Q: The target is an SRPBCC domain-containing protein from a Myxococcales bacterium: MEFAASTTISAHPDKVWEVLTDTERYPEWDPYCEKIEGQVALGNKIKAFSRLAPGRGFKVKVVELDSARRMTWRGGAPLGLFRGVRTFTLEHTADGTTAFTLREVFSGPMLKLVAKSLPDMSEAFEAFAAGLKQRCEGAA

The starting nanobody, numbered sequentially, is: DVQLVESGGGLVQPGGSLRLSCAASESDERGFFDAWYRQGPGEQRELVAVINVVGETKYADSVKGRFTISRDNAKNMVYLLMSNLRPEDTAVYYCNRDWNGPWGQGTQVTVSS

The predicted pose of the binder on its target:
């Protein structure tokens, strides 16, 4: 099971990366983010609070952090029974902009049971991409 | 963070029954499912039973027909009713949730004649 959104951002990947890794300010531009507890660093655990699931904190681990190119968050259940992998990808385009992709893949033997409880995240992912674009393209 | 506390274990004879309980420290923190796991002597921890938010369940083959997972949302409790217990059910039993914190201490179940 997969959700994805992408957009082209009129900013250098370094600027986009600065916004993506500043988790304290996510609520200023991501309309579905209540807050994020913790700091993005390789191996760190952070806790994301979404308006799609009020009162629930989703713990993820930062498992990949390749500056200005790629960041990956991984969560799920113990013993690999359920896994969610969220990837943020930046590509510097020939015209000086950034191609941004947000993708999440859910997997594991318990996926069928969990899938009935998952909200449809399509709208939230599109809003994330649009909010990131506006933040990066707007006045600093 | 939410701490889950297991209770209800004990010593029981083969063919006996026990009901395990799982209490959460905070009433509103809930994942997409609740589950029971167990770890026998010298064994790796394994899934025993799972229940999702709409009440659908899945069981390990070794316990099907003998164990029942249930949930009381008002009390924020998860239960495992174990019937027709066998010596191979001897283990420390743990509850956990998706995206929850570290394992608790568990509750020991010993099935011995």
């Amino acid at each position: 099971m997969e959700f994805a959104a992408s957009t082209t951002i009129s900013a250098h990947p370094d600027k986009v990366w600065e916004v993506l890794t500043d988790t304290e300010r996510y609520p200023e531009w991501d309309p579905y983010c209540e807050k994020i507890e913790g700091q993005v660093a390789l191996g760190n655990k952070i806790k994301a609070f979404s308006r799609l699931a009020p009162g629930r904190g989703f713990k993820v681990k930062v498992v990949e952090l390749d500056s200005a190119r790629r960041m990956t968050w991984r969560g799920g259940a113990p013993l690999g029974l359920f896994r969610g992998v969220r990837t943020f990808t930046l590509e510097h385009t020939a015209d000086g902009t950034t191609a941004f992709t947000l993708r999440e893949v859910f997997s594991g033997p318990m996926l069928k049971l969990v899938a009935k409880s998952l909200p449809d995240m399509s709208e939230a992912f599109e809003a994330f991409a649009a909010g990131l674009k506006q933040r990066c393209e707007g006045a600093a | 963070d939410v701490q889950l506390v297991e209770s209800g274990g004990g010593l029981v004879q083969p063919g006996g029954s026990l009901r395990l309980s799982c209490a959460a420290s905070e009433s509103d923190e809930r994942g997409f499912f609740d589950a029971w796991y167990r770890q026998g002597p010298g064994e790796q921890r394994e899934l025993v039973a799972v229940i999702n938010v709409v009440g659908e369940t899945k069981y390990a083959d070794s316990v099907k027909g003998r164990f029942t997972i249930s949930r009381d949302n008002a009390k924020n409790m998860v239960y495992l009713l174990m019937s027709n217990l066998r010596p191979e059910d001897t283990a420390v039993y743990y509850c956990n949730r998706d995206w929850n914190g570290p394992w608790g201490q568990g509750t020991q179940v010993t099935v011995s004649s």

How does it sit?

A: Its F32 and F33 pack around target V114, CDR2 lies along the helix spanning target L113 to S117, and W99 rests on target G75 and G76. Framework residues cover the target loop around P78. All structures and binding effects here are computed, not measured.

Q: Round 1 changes the nanobody with F32→M and N52→S. F32 touches target F58, V114, S117 and L118, while N52 hydrogen-bonds to the L113 backbone. What happens?

A: Predicted affinity is about the same. M32 keeps only L118 and S52 loses the hydrogen bond, though W99 picks up target F106, perhaps compensating. The parent stays.

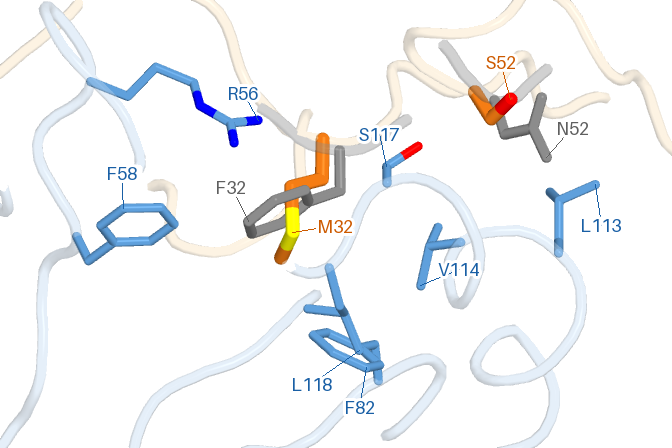
F32→M and N52→S near target F58, L113 and L118, with old side chains gray, new ones orange and target residues blue. Here and below, any dashes link polar atoms that lie close in one sampled model; the text follows the consensus of the predictions, so the two can differ.

Q: Round 2 combines F32→L with D28→H, which grazes target G55, and K58→V, which rests on target M110.

A: The predicted loss is large. No reliable pose emerges, so contacts cannot explain it.

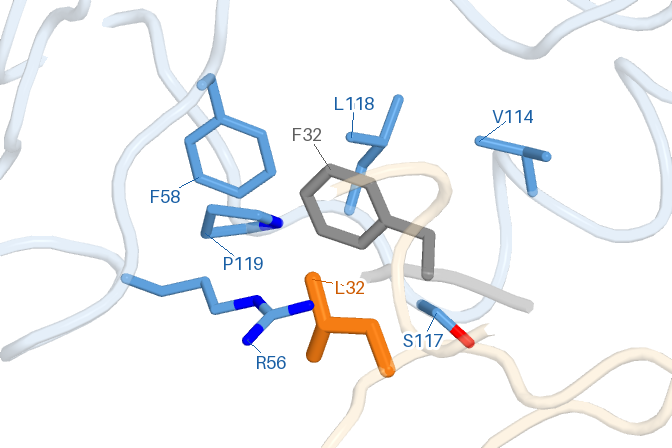
F32→L beside target F58, V114 and L118.

Q: Round 3 tries F32→L, N52→F and F33→K, where F33 touches target A77 and V114.

A: Predicted binding is much weaker, again without a dependable pose. Putting charge against a nonpolar patch is one possible cause.

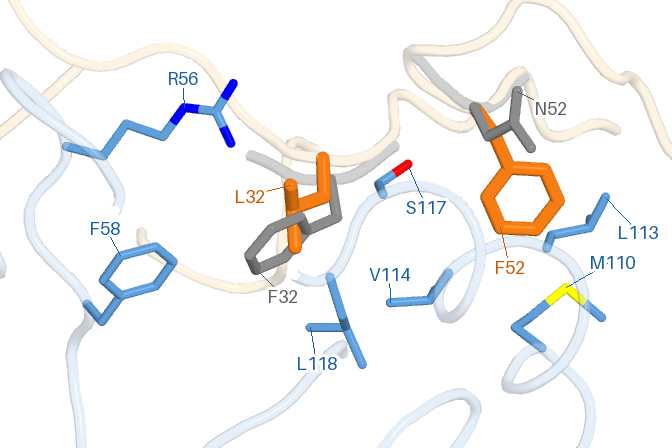
F32→L and N52→F overlaid on the parent's pose, near target F58, L113 and V114.

Q: Round 4 brings D28→N, E56→D and W99→E. D28 grazes target G55, E56 pairs with K116, and W99 covers G75 and G76, bonding backbone to backbone with G76.

A: Predicted affinity is much higher, and this becomes the parent. E99 keeps those contacts, extends to A77 and P78, and forms salt bridges with target R74 and R83. N28 packs on F49 and bonds to the G57 backbone, while D56 loses its salt bridge. Nanobody N100 also gains hydrogen bonds to the target backbone. An acid beside the arginines is a plausible driver, but no substitution is isolated.

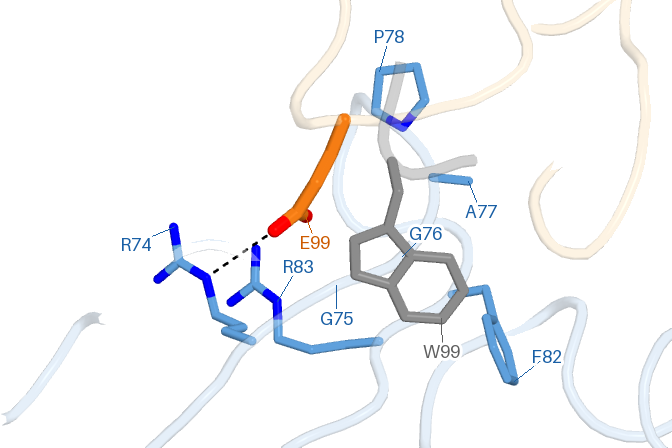
W99→E near target R74, G76 and R83, with the old binder overlaid on the new pose.

Q: Round 5 has R30→Y and F33→L. R30 lies against target R56, and F33 against A77, M110 and V114.

A: The predicted effect is neutral, so the parent stays. Y30 adds F58 and a backbone bond to G57, and L33 trades A77 for L113. Leucine apparently covers this nonpolar surface adequately.

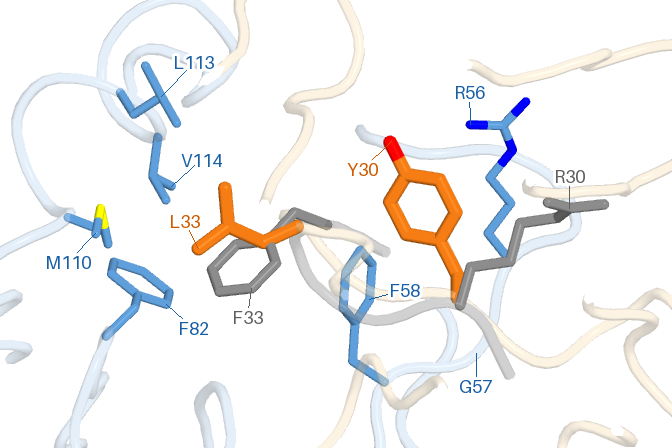
R30→Y and F33→L with target R56, F58, M110 and V114.

Q: Round 6 pairs F33→I with N96→Y. N96 sits on target P78.

A: This is expected to hurt greatly. Y96 bonds to the G76 backbone and packs on A77 and P78, but E99 loses both packing contacts, and I33 retains only V114. Tyrosine may crowd the loop, and isoleucine may reach too little of the surface.

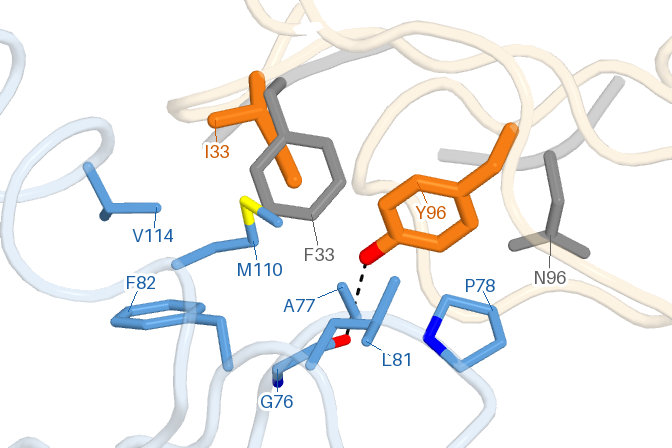
F33→I and N96→Y near target G76, P78 and V114.

Q: Round 7 uses F32→W, V54→P and N96→Y. F32 now nestles among target F58, F82, F106, V114 and L118, and V54 touches S117.

A: Predicted affinity is far lower, and the pose is uncertain. Extra bulk or proline's backbone constraint could be responsible.

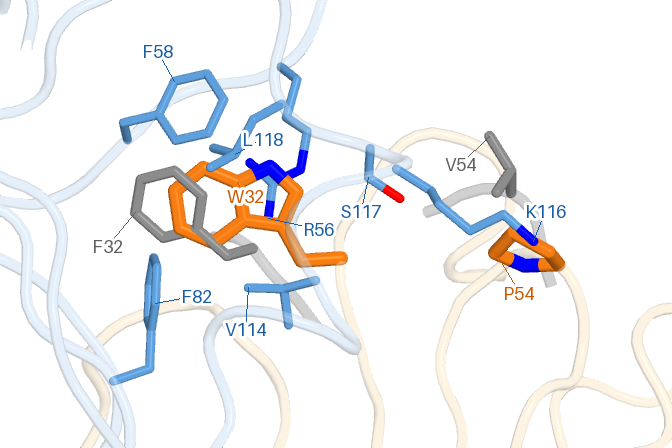
F32→W and V54→P near target F58, F82 and S117.

Q: Round 8 makes S27→I, R30→Y and E99→Y. S27 skims target G55, R30 touches R56, and E99 pairs with R74 and R83.

A: A large loss is predicted. I27 has no lasting contact and Y30 stays on R56. Y99 preserves the loop packing and hydrogen-bonds to R74, but the salt bridges vanish, suggesting that charge matters here.

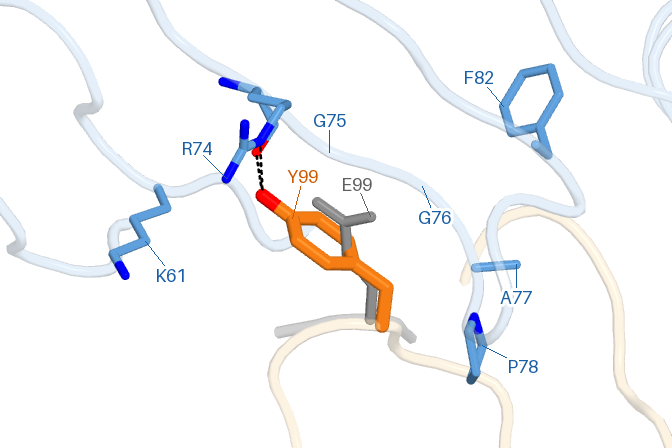
E99→Y beside target R74, G76 and P78.

Q: Round 9 tries F32→Y in that nonpolar cluster, N52→D at target L113, and V53→P, where V53 touches target R56.

A: Predicted binding is weaker. Y32 gains G76 but loses F106 and L118, D52 swaps its backbone hydrogen bond for a salt bridge with K116, and P53 only brushes S117. The hydroxyl may suit the cluster poorly.

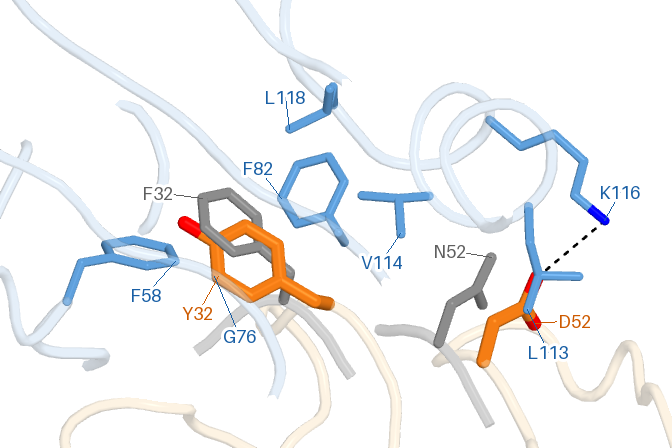
F32→Y and N52→D with target F58, F82, L113 and K116.

Q: Round 10 is S27→G, G31→S and D56→F. These residues only skim the target, at G55, at R56 to F58, and at L113 and K116, respectively.

A: Predicted affinity is essentially unchanged, and the parent remains. F56 packs on K116, while G27 and S31 contribute little. These look like tolerant edge positions.

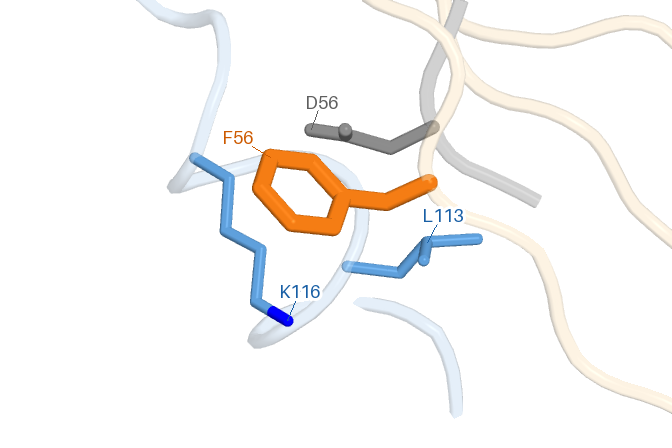
D56→F beside target L113 and K116.

Q: Round 11 puts F32→E in the cluster alongside D98→N. D98 lightly touches target K59, G76 and P78.

A: The predicted effect is strongly negative, with no trustworthy pose. Burying a carboxylate among nonpolar side chains is the likely cost.

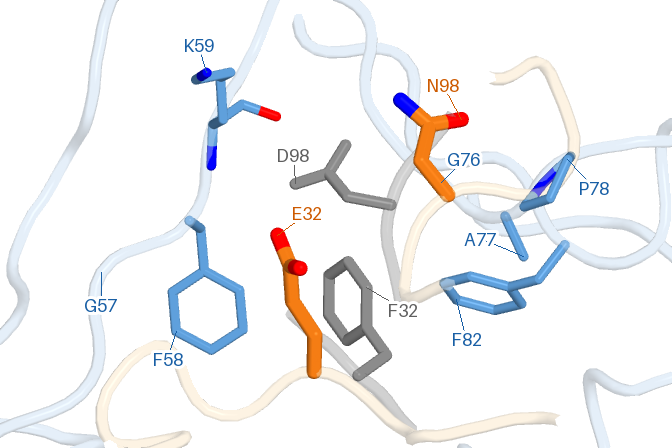
F32→E and D98→N overlaid on the parent's pose, near target F58, K59 and F82.

Q: Round 12 tests R30→Q at target R56, N96→L at P78, and E99→V at the arginines.

A: Predicted affinity is much lower. Q30 hardly reaches R56, L96 stays on P78, and V99 moves to F58. Losing both the salt bridges and the G76 backbone bond probably contributes.

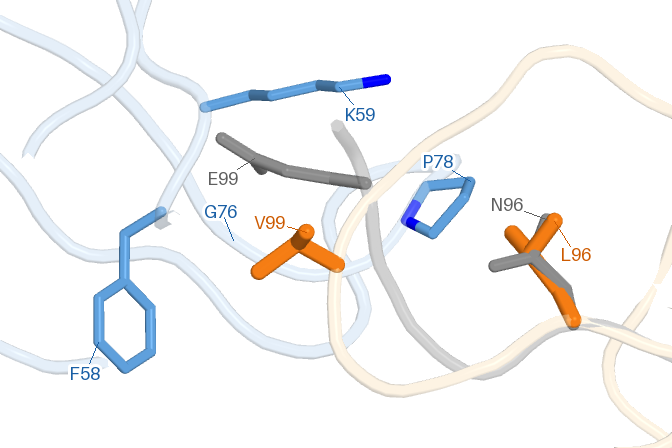
E99→V and N96→L near target F58, G76 and P78, with the old binder overlaid on the new pose.

Q: Round 13 combines D98→N, near target K59, with G101→Q, which has no steady contact.

A: There is a predicted gain, making this the parent. N98 hydrogen-bonds to the K59 backbone, while Q101 still has no steady partner. Unlike aspartate, the amide can donate a hydrogen bond, which may explain the gain, though an indirect effect of Q101 is possible. It comes despite nanobody R97 approaching the like-charged target R56.

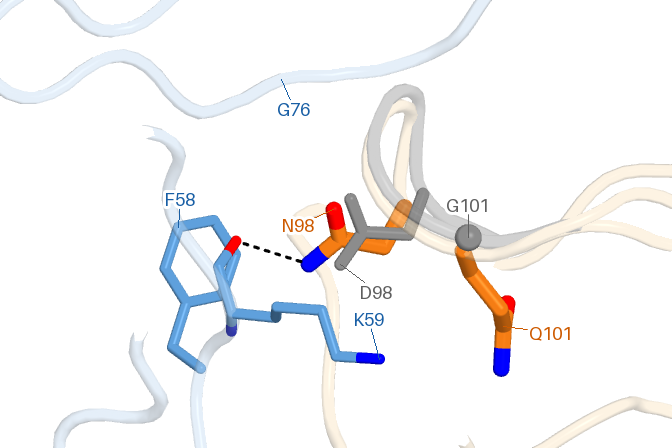
D98→N and G101→Q with target F58, K59 and G76.

Q: Round 14 makes F33→V and D56→M. F33 covers target A77, M110 and V114, and D56 now rests on K116.

A: Predicted binding is far weaker. The pose shifts, neither new residue holds a contact, and CDR1 loses interactions. Since position 56 has tolerated other side chains, the short valine is the likelier cause.

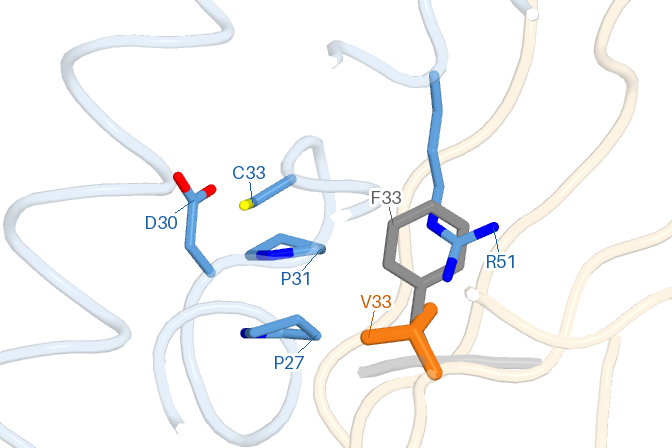
F33→V near target P27, D30 and P31, with the old binder overlaid on the new pose.

Q: Round 15 tries N98→W and E99→L. N98 bonds to the target's K59 backbone, and E99 pairs with R74 while lying along G75 to P78.

A: These are expected to hurt badly. W98 merely packs on K59, and L99 keeps the G76 backbone bond but loses the salt bridge. Nonpolar packing seems a poor replacement for these polar interactions.

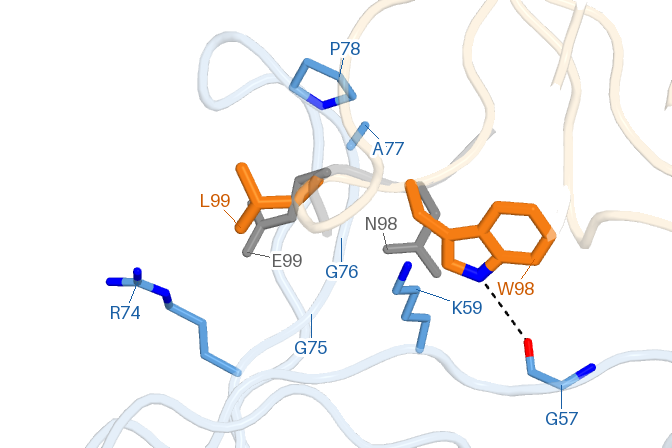
N98→W and E99→L beside target K59, R74 and G76.

Q: Which design comes out best?

A: The round 13 design, carrying D28→N, E56→D, D98→N, W99→E and G101→Q, has a confidently modelled interface and much higher predicted affinity than the start: DVQLVESGGGLVQPGGSLRLSCAASESNERGFFDAWYRQGPGEQRELVAVINVVGDTKYADSVKGRFTISRDNAKNMVYLLMSNLRPEDTAVYYCNRNENQPWGQGTQVTVSS

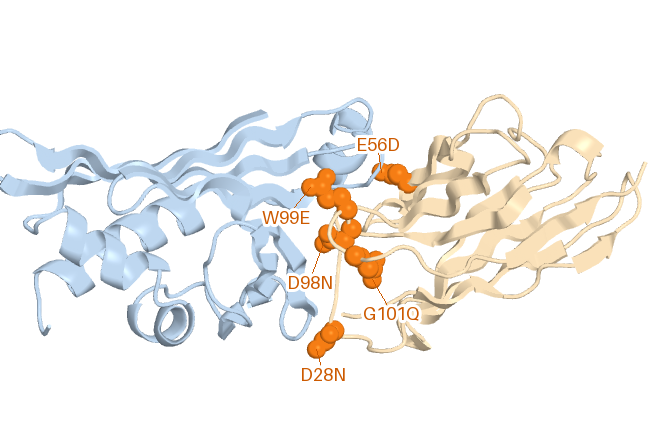
The final complex, with the target pale blue, the binder pale orange and side chains differing from the start as orange spheres.

Q: What does this target want from a binder?

A: The predictions favor nonpolar anchors beside a polar CDR3. Phenylalanine at nanobody position 32 fills the cluster around target F58, F82 and V114, with methionine tolerated in the starting design. Position 33 suits phenylalanine or leucine, and framework Y37, L47 and W103 cover the target's P78 to L81 loop. Glutamate at 99 meets target R74, while asparagines at 28, 52, 98 and 100 engage the target backbone. Positions 27, 31 and 56 appear more permissive.

Because substitutions come in groups, individual effects remain inferences. The predictions argue against charge at 32 or 33, leucine, tyrosine or tryptophan at 32, β-branched residues at 33, larger nonpolar or aromatic side chains at 96, and removing the acid at 99.